# Editing a minibinder against a DUF86 domain-containing protein

A tryptophan, its broad indole ring able both to meet greasy side chains and to donate a hydrogen bond, stands out on the helical site studied here. The target was a DUF86 domain-containing protein from Demequina, possibly just one domain of it, and the binder was an 85-residue minibinder. All structures and binding effects below came from computational prediction, not from experiment.

Target sequence: MTRTEAERLGDARLHLATALEYGQHAPLEQVHLDAICMRIAAGIEALNGLSPTSRHALFGASWAAMWGMRNRIAHTYARVEREVVVATLRDDTPPLVAALDRTLEGPRKP

Starting binder: MTVERALEIVKKYLEYIRKNANKSPNFAKPLEEEDIIEMLIEGEENDENDRYQDVREEMKKFLSEEDYKELVKVFKEKYKKYFKR

This is the structural model for those sequences.
């Protein structure tokens, strides 16, 4: 893993973790959901900077799904459903951050 | 190839994603054919930073390189006629 890829992984991790932090607000209002969407999209955009080989190794078939959500947020926000955002944040995002953390720790550990 | 055949292939790819996106099931659940078609068209028109290469490489599991190029051409020509609601 190159230094540039480590930086991109770190950027993605920061954005996704920030989305999780925003999701701790109760109740979640539209402004919180919009901020969460922005951070999820920014995190996925950072991962788009990885080589295709790295993305395939990390995500496989999940990458097309992740990129599809990013495209909806970026281009067709009316098609972004509140329930999908909440489920994605709650169920999909924590394992994703954990996977990024493991990758950042991998071959660079002593 | 026909638009109907191209749509059939995209539907198979979408089913593959839903079945195999175990790390991101909630990202995959709301996807529709038009999301995939958008990615394919954008990938052929805008290859800056290879942002759509992953989708292209996954699609090669379902068709040859020649058929892939024809599929994207079909969608570029017919996209608005066949996917507007």
């Amino acid at each position: 893993m190159t230094r540039t890829e480590a930086e991109r992984l770190g950027d993605a991790r920061l954005h996704l973790a920030t989305a999780l932090e925003y999701g701790q607000h109760a109740p979640l209002e539209q402004v919180h959901l919009d901020a969460i969407c922005m951070r999820i999209a920014a995190g996925i955009e950072a991962l788009n900077g990885l080589s295709p080989t790295s993305r395939h190794a990390l995500f496989g078939a999940s990458w097309a799904a992740m990129w599809g959500m990013r495209n909806r947020i970026a281009h067709t926000y009316a098609r972004v459903e509140r329930e999908v955002v909440v489920a994605t944040l709650r169920d999909d995002t924590p394992p994703l951050v954990a996977a990024l953390d493991r990758t950042l720790e991998g071959p660079r550990k002593p | 190839m026909t638009v109907e055949r191209a749509l059939e292939i995209v539907k198979k790819y979408l089913e593959y994603i839903r079945k195999n996106a175990n790390k991101s099931p909630n990202f995959a659940k709301p996807l529709e054919e038009e999301d995939i078609i958008e990615m394919l068209i954008e990938g052929e028109e805008n290859d800056e930073n290879d942002r759509y290469q992953d989708v292209r490489e996954e699609m090669k599991k379902f068709l040859s390189e020649e058929d892939y190029k024809e599929l994207v051409k079909v969608f570029k020509e017919k996209y608005k006629k066949y996917f507007k609601r």

In the starting model, that tryptophan, W67, lay against binder M39 and Y52. Binder F27 reached into a hydrophobic patch around target A65, M66 and M69, while acidic binder residues faced target R55, R72 and R79. Each trial was made from, and compared with, the best design so far, called the working design.

## Trial 1: K11E

K11E was predicted to be harmless, and the working design stayed as it was. Neither lysine nor glutamate at this first-helix position kept in touch with the target, which probably explains why the charge reversal mattered little. Binder E38 lost its hydrogen bond to target H75 at no evident cost.

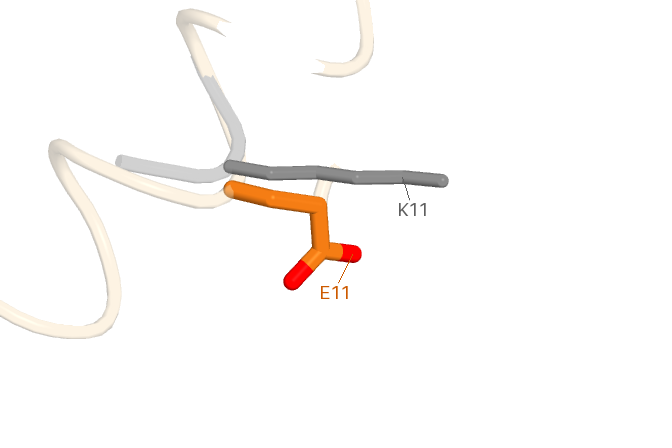
K11E, with no target residue near enough to draw; close-ups show old side chains in gray, new ones in orange and target residues in blue. Only one of the repeated predictions is pictured each time, with dashes for its possible hydrogen bonds; some don't hold up in repeat predictions, and the text doesn't count them.

## Trial 2: K23L + S24A

With K23L + S24A the binder was predicted to bind better, and both edits were carried forward. In this loop, K23 had hydrogen-bonded to the backbone of target L58, and S24 to target S62. The new leucine settled against target F59 and L96, while the alanine rested on S62. The backbones of binder N22 and L23 now bonded to S62, and binder F27 also reached L96. The loop plausibly gained hydrophobic burial while keeping S62 satisfied, though the credit belonged to the pair.

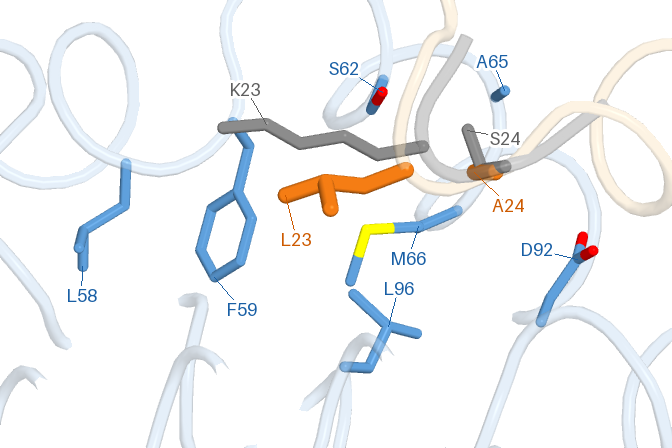
K23L + S24A among target L58, F59, S62, A65, M66, D92 and L96.

## Trial 3: L23A + D35M

L23A + D35M was predicted to be harmful and was dropped. Alanine kept the backbone bond to target S62 but no longer reached F59 or L96. In the binder's third helix, methionine lay against target G68 and R72, where aspartate had formed salt bridges with R72 and R79. Binder E32 picked up a bridge to R72, evidently not enough to compensate. Either lost burial or lost charge pairing could have been responsible.

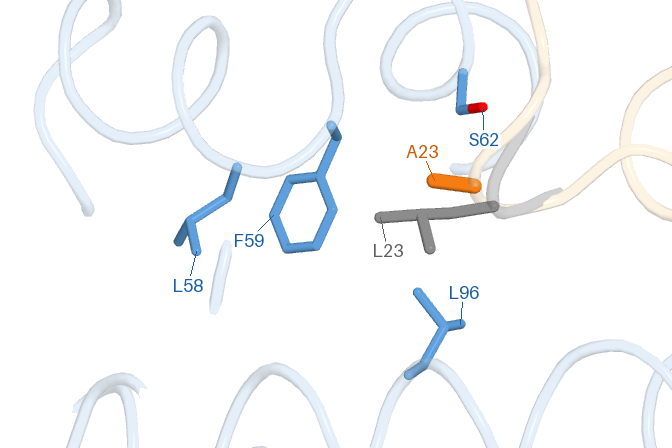
L23A beside target L58, F59, S62 and L96.

## Trial 4: L23H + P30L + N49D + R85K

The prediction for L23H + P30L + N49D + R85K was far worse binding, so none was kept. The more polar histidine still met target F59 but lost L96, as did binder F27. Leucine at loop position 30 preserved the proline's contacts with target R72 and V84, though it probably loosened the backbone. N49D gave up a faint touch on target N48 and R55, and R85K took the binder's tail off target H75. Poorer coverage of L96 was one possible cause among several.

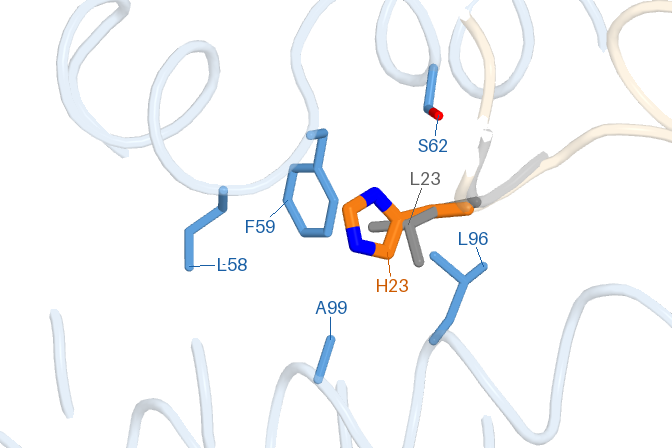
L23H with target L58, F59, S62, L96 and A99.

## Trial 5: D54E

D54E was predicted to leave binding about the same and was not adopted. In the binder's fourth helix, both acids formed a salt bridge with target R55 and leaned on R55 and W63. The longer glutamate also reached target P52, without apparent benefit.

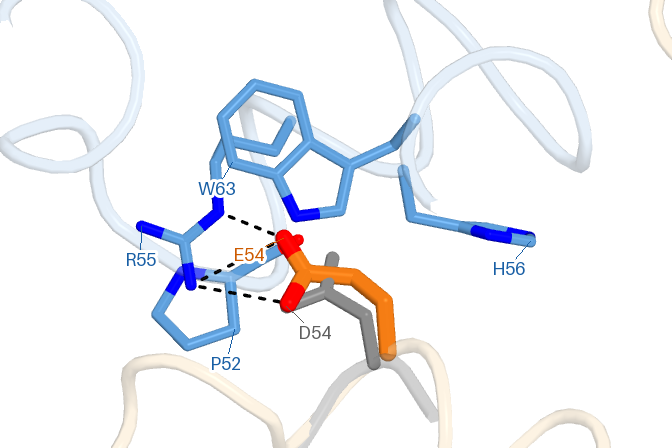
D54E near target P52, R55, H56 and W63.

## Trial 6: M39Q

M39Q was predicted to be helpful and joined the working design. Methionine in the third helix had simply lain against target W67. Glutamine kept that contact and added a hydrogen bond to the backbone of target A64. Nearby, binder E42 gained hydrogen bonds to target W67 and N71, and binder E38 came against N71, while binder Q53 left target P52. An amide of similar length to methionine seemed to suit this spot because it could both cover the ring and engage its polar surroundings.

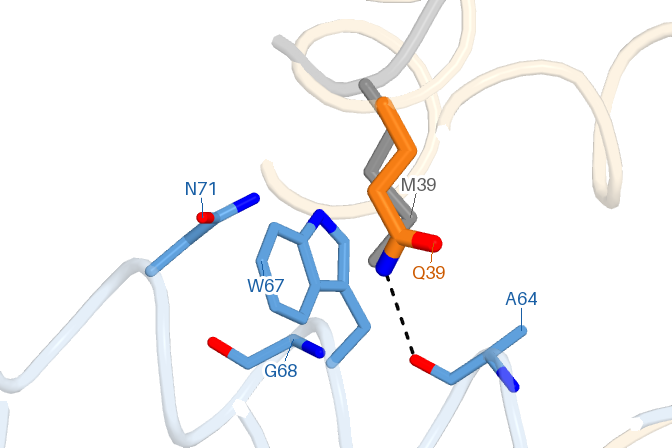
M39Q beside target A64, W67, G68 and N71.

## Trial 7: F27E + A28L + E34K + D50N

Together, F27E + A28L + E34K + D50N were predicted to bind far worse, and the set was discarded. Glutamate at 27, in the second helix, lost the phenylalanine's contacts with target I40, I44 and L96, and put a negative charge among A65, M66 and M69, close to acidic D92. Burying a charge beside a like charge was the likeliest problem, although it was not tested alone. Binder L28 sat more firmly on target A65, K34 lost the glutamate's faint contact with target R79, and N50 kept the aspartate's contacts with target P52 and R55.

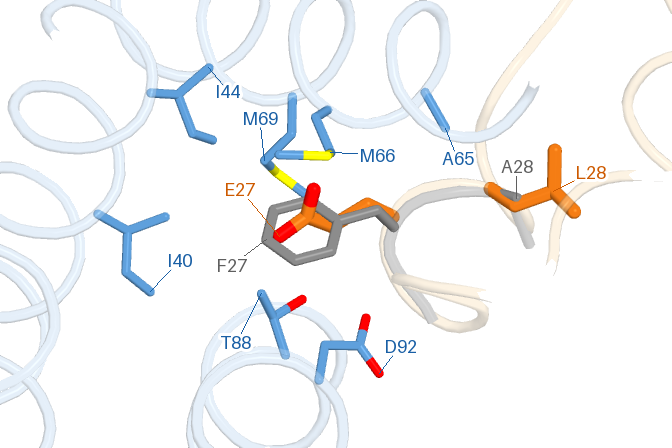
F27E + A28L among target I40, I44, A65, M66, M69, T88 and D92.

## Trial 8: D54E

D54E, now on the design carrying Q39, was predicted to be harmful and was left out. Glutamate again kept the salt bridge to target R55 and reached P52. Elsewhere, binder E42 lost its hydrogen bond to target W67 and binder R51 left target G49, while binder Q53 regained P52. The E42 bond had been absent in trial 5, so the longer acid may have disturbed an arrangement that arose only with Q39.

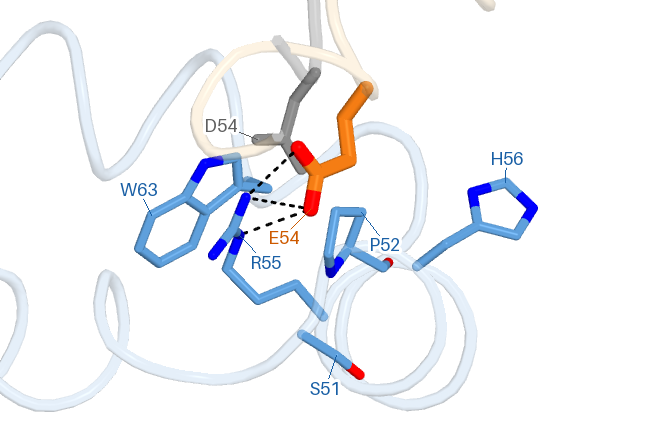
D54E with target S51, P52, R55, H56 and W63.

## Trial 9: N22T + E32L

Worse binding was predicted for N22T + E32L, and the working design stood. Threonine preserved the backbone bond from position 22 to target S62. Leucine at loop position 32 only grazed target R72 and R79, whereas glutamate had formed a salt bridge with R79. Binder D35 lost its bridge to R79 as well. Leaving that arginine short of acidic partners was the more likely cause.

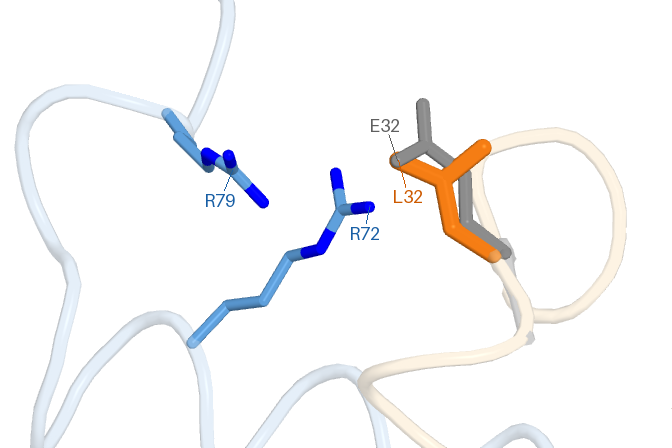
E32L facing target R72 and R79.

## Trial 10: N22R + N26K + D50W + R51E

N22R + N26K + D50W + R51E was predicted to be harmless overall and was not retained. Lysine at 26, in the second helix, exchanged a side-chain hydrogen bond to target D92 for a salt bridge to D91. Tryptophan at loop position 50 spread over target G49 through P52, while binder E51 kept N48 but lost G49. All four positions preserved their backbone bonds, to target S62, D92 or R55, which may explain the tolerance, though gains and losses could also have cancelled.

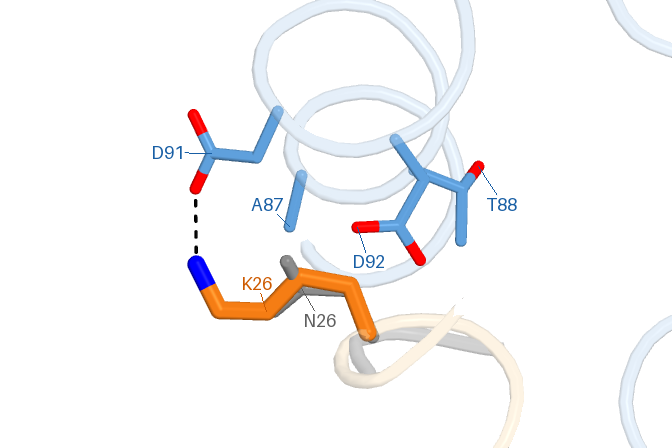
N26K near target A87, T88, D91 and D92.

## Trial 11: N49D

On its own, N49D was predicted to bind better, and it entered the working design. Neither residue at this loop position held a lasting contact with the target. Binder A24 gained target M66, while binder L31 lost target G68 and binder R51 lost G49 and its backbone bond to R55. These contacts did not explain the gain. The result did suggest that N49D had not driven the decline in trial 4.

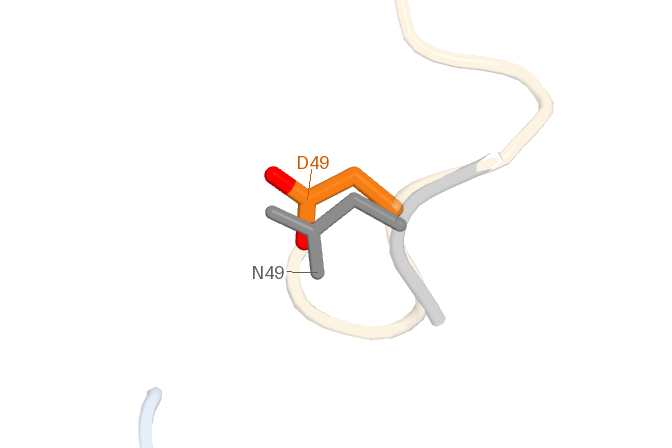
N49D, with no target residue close enough to draw.

## Trial 12: I17V + N26S + F27M + G43A

I17V + N26S + F27M + G43A was predicted to be helpful, and all four were carried forward. Valine in the first helix rested on target A64, which isoleucine had only brushed. Serine kept both the backbone and side-chain hydrogen bonds to target D92. Methionine stayed against target A65, M66, M69, T88 and D92, but gave up the phenylalanine's reach to I40, I44 and L96. Position 43 remained off the interface, where alanine may have steadied the third helix better than glycine. No edit could be credited alone, but the patch evidently did not require an aromatic ring.

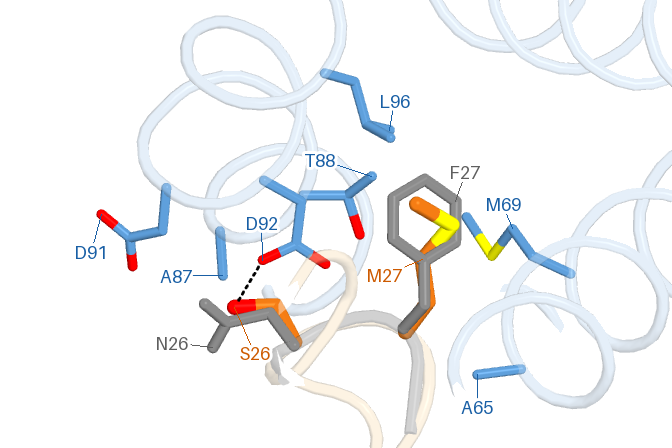
F27M + N26S among target A65, M69, A87, T88, D91, D92 and L96.

## Trial 13: L31G

Little change in binding was predicted for L31G, so leucine stayed. Glycine lost this loop position's contact with target A65, but binder V17 moved onto that residue. The backbone bond to target R72 passed from binder P30 to M27, and binder E34 lost its bridge to target R79. Neighbours appeared able to cover for the missing side chain.

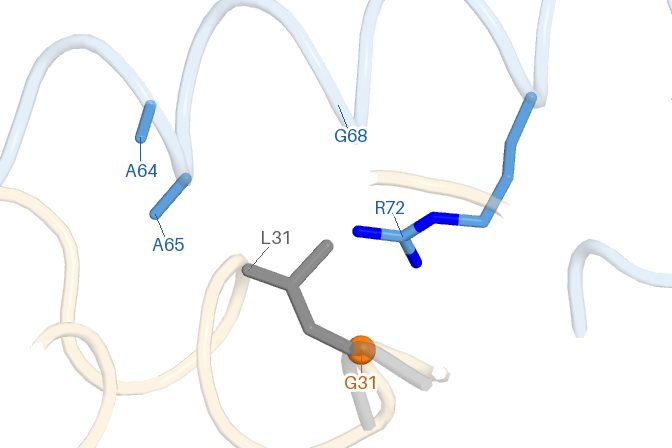
L31G near target A64, A65, G68 and R72.

## Trial 14: S26R

S26R was predicted to be harmless and was not taken up. Like the earlier lysine, arginine formed a salt bridge with target D91 and kept the backbone bond to D92. The serine's side-chain bond to D92 disappeared, as did binder P25's contact there, making an apparently even trade.

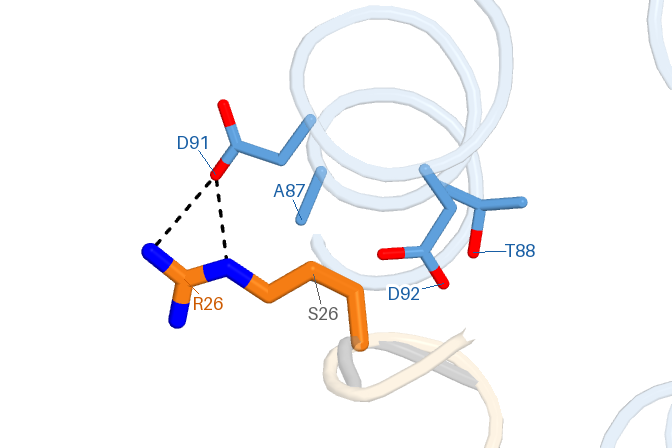
S26R beside target A87, T88, D91 and D92.

## Trial 15: R51N

The binder was predicted to bind about as well with R51N, and arginine remained. Asparagine still lay against target N48, hydrogen-bonded to its backbone, and kept its own backbone bond to target R55. Binder D50 lost its bond to R55, and binder E34 its bridge to R79. The loop seemed not to need a positive charge here.

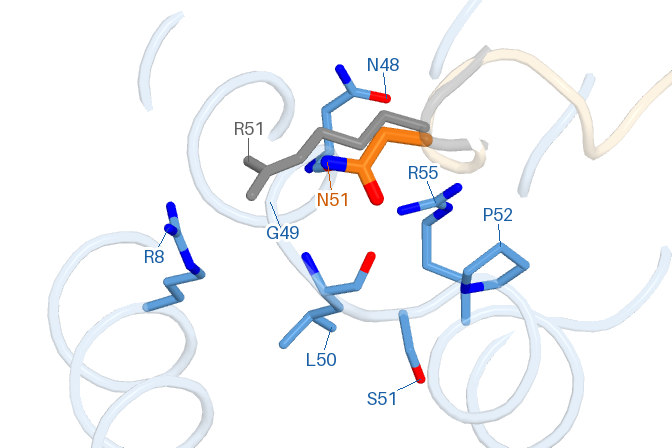
R51N with target R8, N48, G49, P52 and R55.

## Trial 16: A28M

A28M was predicted to be neutral and was set aside. Methionine in the second helix pressed on target A65, which alanine had hardly reached. Binder S26 gained a bond to the backbone of target A87, while binder D35 lost its bridge to R79. The added bulk brought no net benefit.

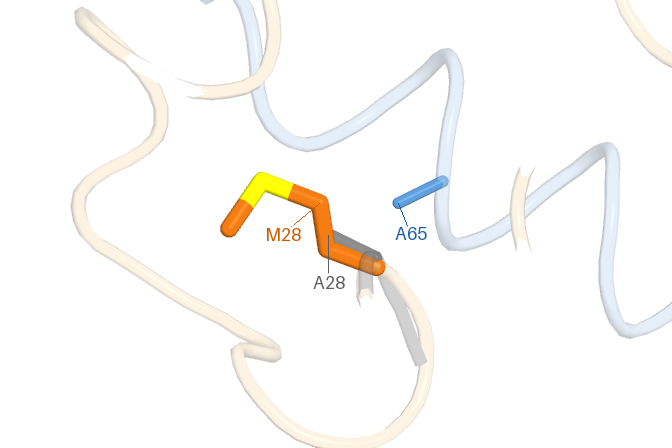
A28M next to target A65.

## Trial 17: S26Y

For S26Y the predicted effect was harmless, leaving the working design unchanged. Tyrosine lay along target A87, D91 and D92 and kept the backbone bond to D92, but lost the serine's side-chain bond. Binder P25 again left D92. Added surface may have offset those losses.

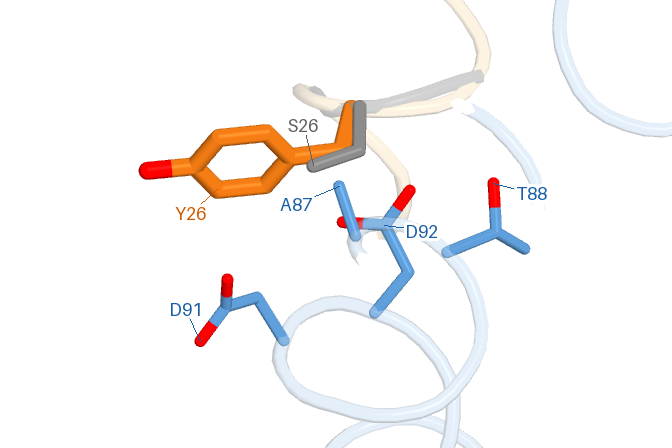
S26Y against target A87, T88, D91 and D92.

## Trial 18: V17A + S26G + E38N + D50N

V17A + S26G + E38N + D50N was predicted to be very harmful and was rejected. Alanine lost the valine's seat on target A64. Glycine retained only the backbone bond to target D92 and may have destabilized the second helix. Binder N38 lost the glutamate's contacts with target N71 and H75, while N50 kept those with P52 and R55. Binder D35 also lost its bridge to R79. Trimming several separate contacts at once probably added up, although no single cause was isolated.

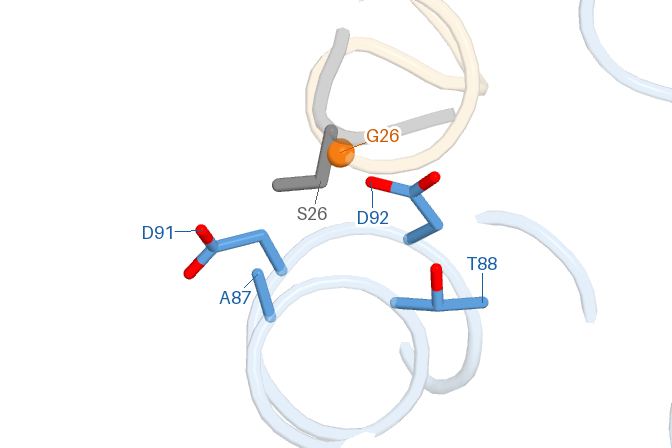
S26G near target A87, T88, D91 and D92.

## The resulting design

The best design overall came from trial 12 and carried I17V + K23L + S24A + N26S + F27M + M39Q + G43A + N49D. It was predicted to bind far better than the start, with a confidently modelled interface.

Final binder: MTVERALEIVKKYLEYVRKNANLAPSMAKPLEEEDIIEQLIEAEENDEDDRYQDVREEMKKFLSEEDYKELVKVFKEKYKKYFKR

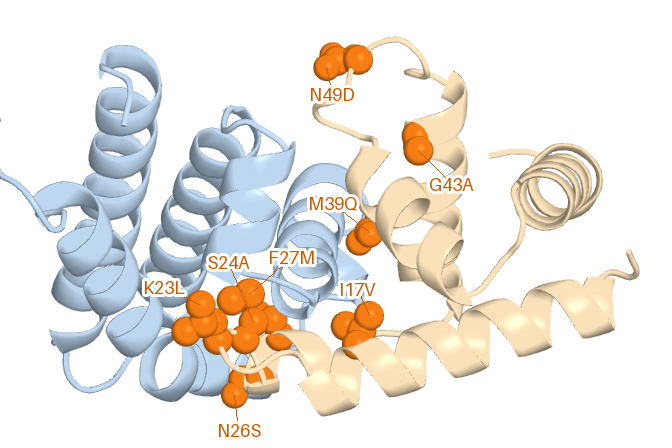
The final complex, with the target in pale blue, the binder in pale orange and side chains that differ from the start as orange spheres.

## What this target wants from a binder

The predictions favored hydrophobic side chains at two places: leucine at binder position 23, over target F59 and L96, and methionine or phenylalanine at 27, against target A65, M66 and M69. Beside target W67 they favored glutamine at 39, bonded to the backbone of A64, with binder E42 bonding to the indole. Acids at binder 32 and 35 suited target R72 and R79, and aspartate was the safer partner for target R55 at position 54. Aspartate at 49 was favored for reasons the contacts did not reveal.

Backbone bonds to target S62, D92 and R55 persisted through many edits. Binder position 26 accepted small polar, basic and aromatic side chains, and positions 11, 28, 31 and 51 tolerated the single edits tried.

The predictions argued against a negative charge at 27, a small or polar residue at 23, hydrophobic replacements for the acids at 32 and 35, and shortening 17, 26 and 38 together. Each of those warnings came from combined edits, so the individual causes remain inferences.